Designing a minibinder against Acinetobacter TusB/DsrH

A phenylalanine on a surface helix is the landmark of this site on TusB/DsrH, a sulfur relay protein from Acinetobacter. The same helix carries alanines, a leucine and acidic side chains, with strands running alongside.

Target sequence: MSNHTLYLIQSNYAATAQILEQLAQIYTPVDQIILMGEAVLQLEHSFLQNLPQIYMLENDAELLTQPLPDQVKLVNFADFADLCLGFNRCISMK

Starting minibinder, 65 residues: MRKYTRKEFVFLAKVVIAFATGEEEGIEEEAEELAEEIEELQEEGVDENYIFKSLWRLAYNYANQ

That phenylalanine, target F77, meets N49, F52, K53 and W56 on the binder's third helix. The binder's first helix covers target L85 and C90 and reaches toward Q10 and K94. All structures and binding effects described here are computed, and none is a laboratory measurement. Each candidate is made from the baseline, the best design so far, and compared with it.

Candidate 1. The replacement E48R reverses the charge of a third-helix glutamate that only grazes target A78. The candidate is predicted to bind more tightly. The arginine rests against A78 and forms a salt bridge with target D82, so the gain probably comes from trading like charges for an attractive pair. E48R joins the baseline.

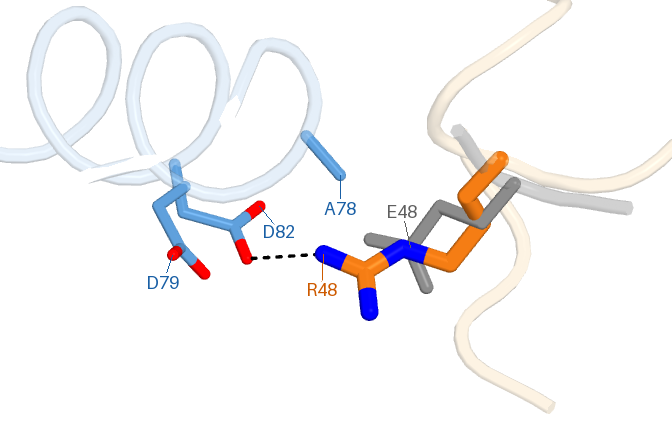
E48R beside target A78, D79 and D82, with the old side chain gray, the new one orange and target residues blue. Throughout, dashed lines are the polar contacts of just the one model drawn; the discussion ignores those that don't recur across predictions.

Candidate 2. F52Y adds a hydroxyl to a third-helix ring that lies against target F77, A78 and A81. Predicted affinity is far lower, and F52 stays. Tyrosine touches the same residues, so the contacts do not explain the drop. Burying a polar group in this nonpolar patch may be costly.

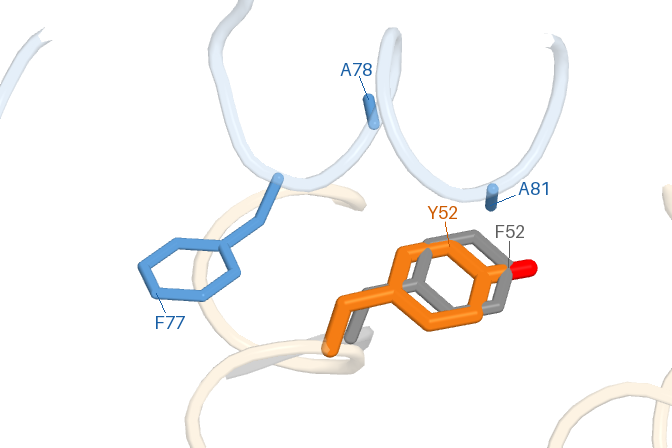
F52Y with target F77, A78 and A81.

Candidate 3. R48K + F52Y changes both the arginine paired with target D82 and the ring over F77, A78 and A81. The pair scores far below the baseline. Lysine makes no salt bridge and hardly reaches A78, while tyrosine loses A78. F52Y is already damaging alone, which leaves the lysine's share unknown.

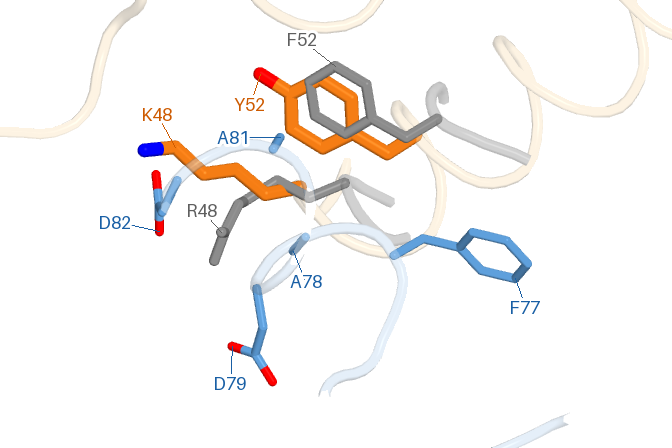
R48K + F52Y with target F77, A78, A81 and D82.

Candidate 4. A20G removes a methyl group from a first-helix position with no lasting target contact. It comes out far ahead in the prediction and is carried forward. Glycine makes no lasting contact either, but others shift: binder Y4 gains target A81, F52 trades A78 for F80, and W56 gains L8, while binder F19 leaves L8 and M36. A smaller, more flexible residue may let the helices settle differently on the target.

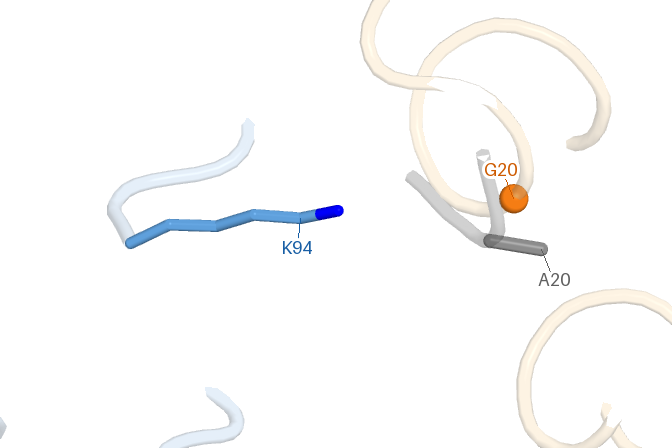
A20G with target K94.

Candidate 5. R2K + K53V alters a loop arginine salt-bridged to target D82 and a third-helix lysine lying along target F77. By the model, this candidate is much less likely to bind, and it is dropped. Both contacts survive, yet binder Y4 loses A81, F52 loses F80, and W56 loses its hydrogen bond to target Q10. Valine's poor fit to helices may contribute, though the two effects cannot be separated.

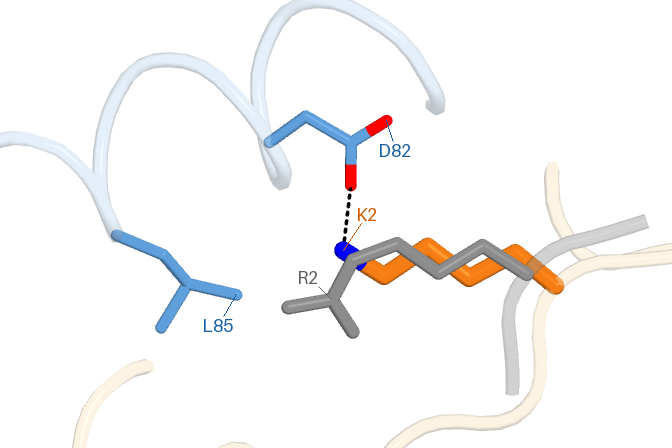
R2K with target D82 and L85.

Candidate 6. Y4Q + N49S replaces two hydrogen-bonding residues. Binder Y4, in a loop, bonds to target D82 and touches A81 and L85, while binder N49 meets N76 and bonds to the backbone of F77 and A78. Predicted binding is much weaker, so neither replacement is kept. Glutamine only brushes D82 and L85, and serine scarcely reaches A78. Either loss could matter, since such bonds depend on side-chain length and direction.

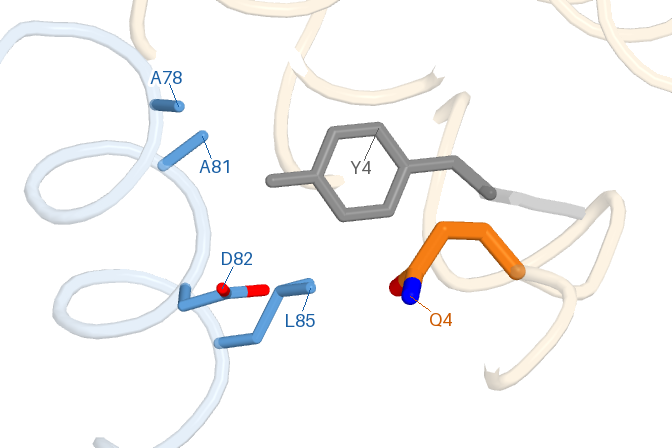
Y4Q with target A78, A81, D82 and L85.

Candidate 7. K53L puts leucine in place of the lysine alongside target F77. It scores below the baseline. Leucine still touches F77, but binder Y4 and F52 lose target A81 and F80, respectively. Lysine's slender chain may already supply nonpolar contact without disturbing the surrounding fit.

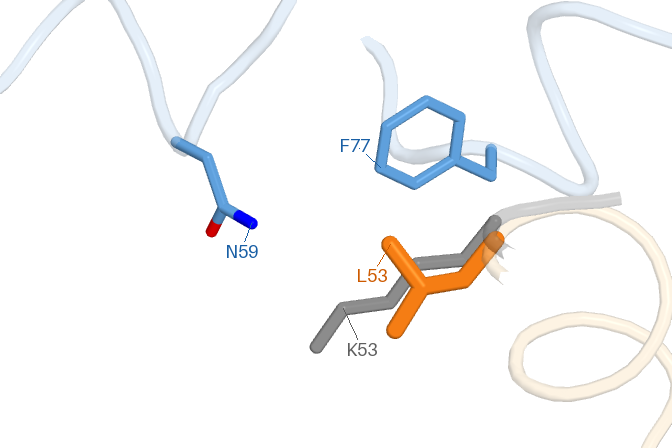
K53L with target N59 and F77.

Candidate 8. E8Y brings an aromatic ring to the first helix, where glutamate leans on target L85. The candidate falls far behind in the prediction, and E8 remains. The model cannot place this binder reliably, so there are no trustworthy contacts to explain the result.

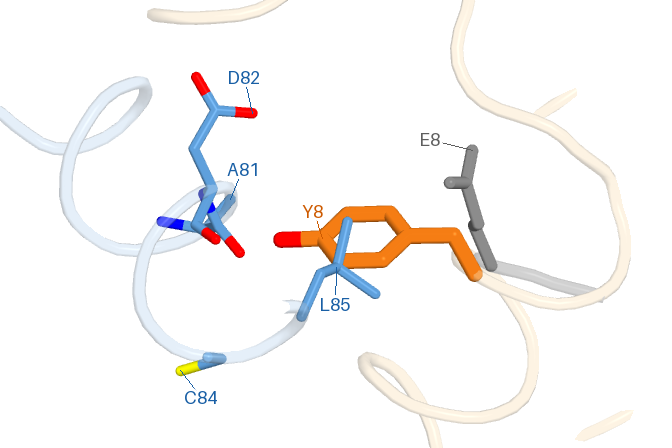
E8Y laid onto the earlier design's pose, with target A81, D82, C84 and L85.

Candidate 9. F11E substitutes an acid for a first-helix ring that covers target C84, L85 and C90. Predicted affinity is about the same, and the baseline stands. Glutamate keeps only a glancing contact with L85, while binder R48 gains a hydrogen bond to the backbone of target A78 and N49 settles against that alanine. These gains may offset the lost ring, or the ring may contribute little.

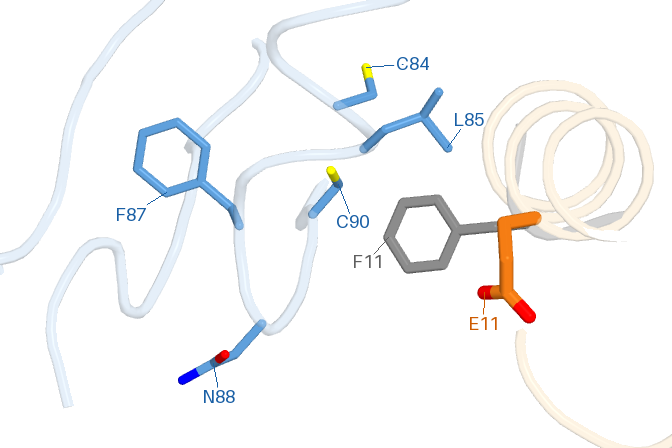
F11E with target C84, L85 and C90.

Candidate 10. F11E + Y60E again replaces the ring over target C84, L85 and C90, along with a third-helix tyrosine touching target Q10. The pair is predicted to bind more tightly, and both replacements enter the baseline. E60 keeps the Q10 contact and adds a hydrogen bond, E11 just skims L85, and the gains at A78 recur. Because F11E alone is neutral, the benefit points to Y60E, whose carboxylate suits the amide of glutamine.

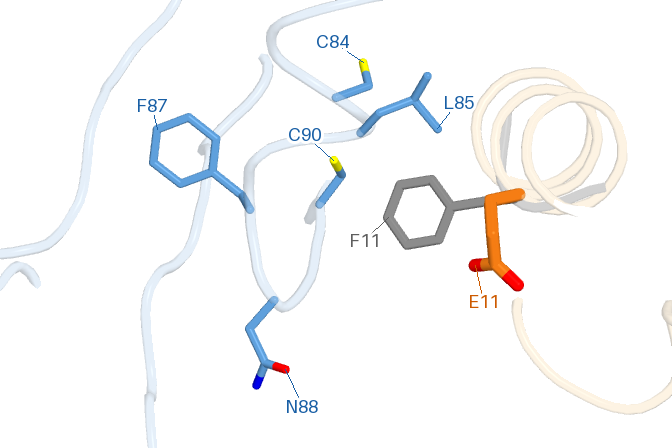
F11E with target C84, L85, F87, N88 and C90.

Candidate 11. F19S + R48Y changes two separate parts of the interface. Binder F19, on the first helix, touches target Q10 and K94 and has a backbone hydrogen bond to K94, while R48 holds A78 and D82. The candidate comes out behind in the prediction and is set aside. Serine keeps the backbone bond and also bonds to Q10, but tyrosine loses the salt bridge and most contact with A78. The lost charge pair is a plausible cause, although neither replacement is tested alone.

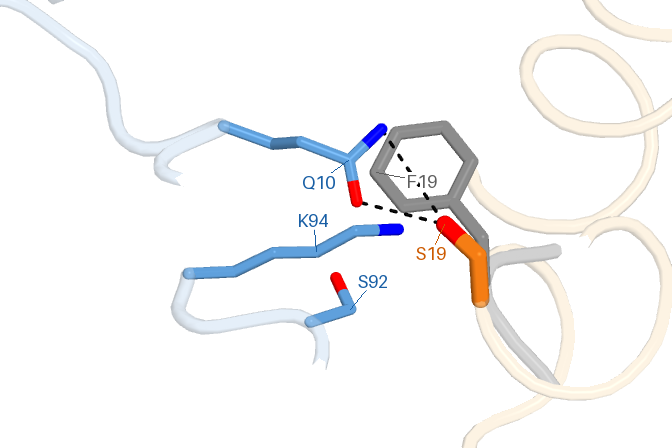
F19S with target Q10, S92 and K94.

Candidate 12. K53I places isoleucine where lysine flanks target F77. Predicted affinity is far lower, so lysine stays. The F77 contact persists and binder R2 gains a salt bridge to target D82, but Y4 loses A81. Like valine, isoleucine branches next to the backbone, which may strain this helix.

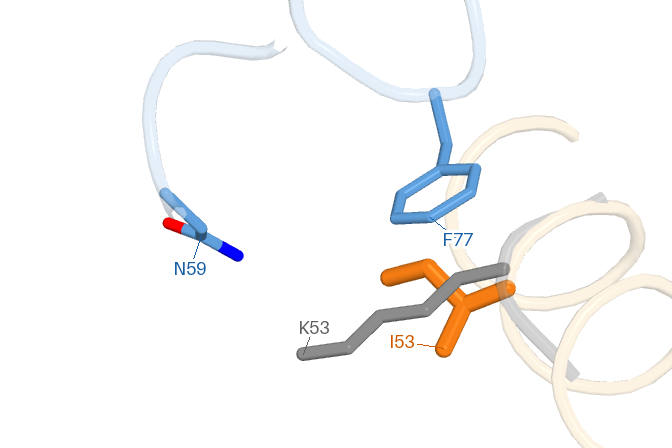
K53I with target N59 and F77.

Candidate 13. K53Y offers target F77 an aromatic neighbor in place of the same lysine. It is predicted to bind more weakly and is not kept. Tyrosine touches F77 and nothing else shifts, so the contacts give no reason. All the substitutes tried here so far lack lysine's charge and flexibility, and either may matter.

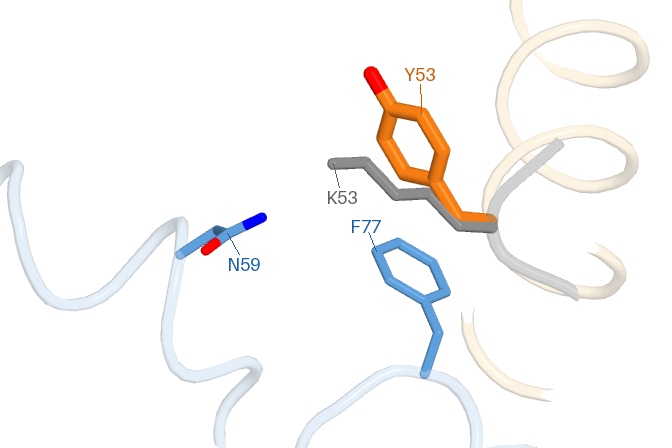
K53Y with target N59 and F77.

Candidate 14. F19L exchanges the ring beside target Q10 and K94 for a smaller nonpolar side chain. It scores far below the baseline. Leucine contacts target L8 and M36 instead, the backbone bond to K94 disappears, and the hold of binder R48 and N49 on A78 loosens. Serine keeps the K94 bond in a candidate with a milder drop, suggesting that this bond matters more than nonpolar character alone.

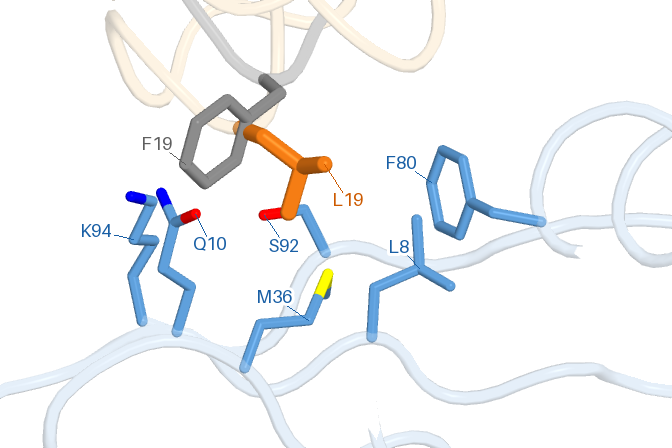
F19L with target L8, Q10, M36 and K94.

Candidate 15. E8R + K53R installs arginines at the positions touching target L85 and F77. The model makes binding far less likely, and the baseline holds. No dependable arrangement of the complex emerges. The same happens with E8Y, which casts suspicion on position 8 without clearing K53R.

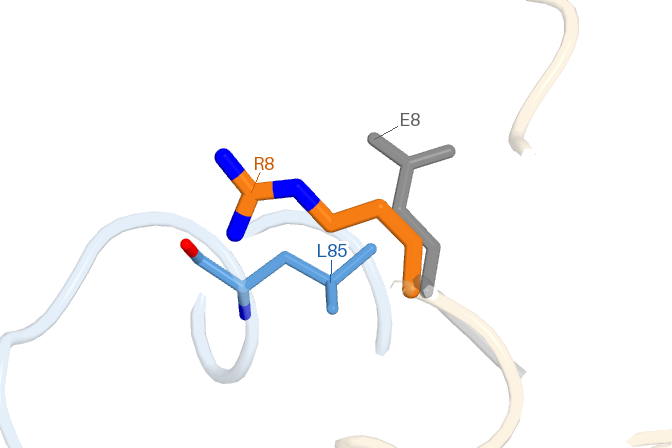
E8R laid onto the earlier design's pose, with target L85.

Candidate 16. F52L shrinks the ring that now sits among target F77, F80 and A81. The candidate is predicted to bind far more weakly, and F52 is retained. Leucine touches F77, A78 and A81 but misses F80, and binder Y4, R48 and N49 each lose a contact. Together with F52Y, this suggests that the patch needs a ring both large and nonpolar.

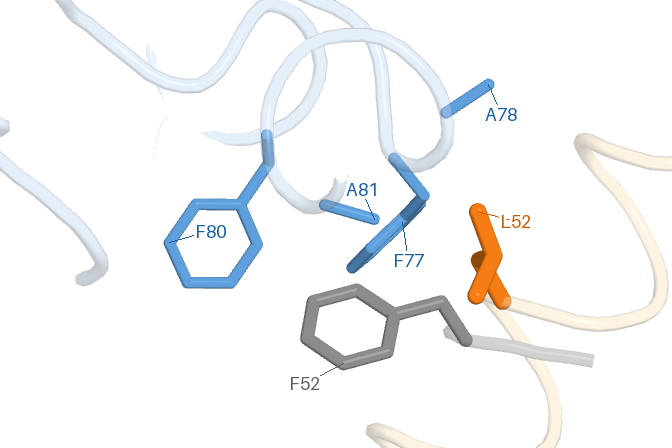
F52L with target F77, A78, F80 and A81.

The best design overall is candidate 10, which carries F11E + A20G + E48R + Y60E. Its predicted affinity is far higher than that of the starting design, and its interface is modelled with confidence.

Final sequence: MRKYTRKEFVELAKVVIAFGTGEEEGIEEEAEELAEEIEELQEEGVDRNYIFKSLWRLAENYANQ

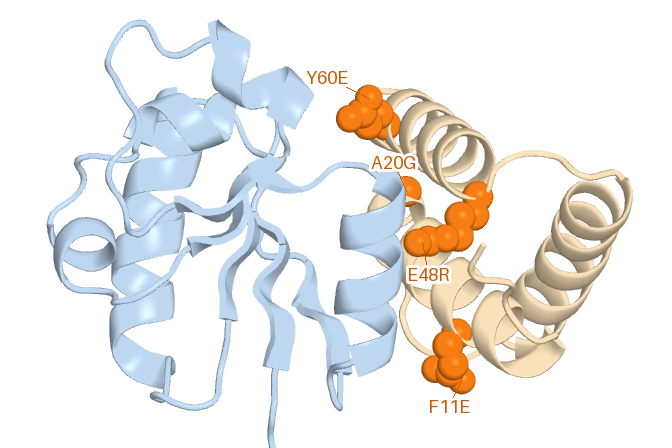
The final complex, with the target pale blue, the binder pale orange and the side chains that differ from the start as orange spheres.

The predictions favor an aromatic center, with binder F52 and W56 against target F77 and F80 and a flexible lysine at 53 beside them. Polar partners surround it: arginine at 48 for target D82, asparagine at 49 for the backbone of F77 and A78, and glutamate at 60 for Q10. Binder Y4, E8 and L12 cover target L85, V15 meets C84 and C90, and F19 holds K94, although L12, V15 and W56 are never varied. Glycine is favored at 20 despite making no lasting contact, and position 11 can do without its ring.

The predictions disfavor tyrosine or leucine at 52, branched or aromatic side chains at 53, leucine at 19 and tyrosine at 8. Candidates that give up the polar contacts of Y4, N49 or R48 also fall behind in the model, though that evidence comes from paired replacements.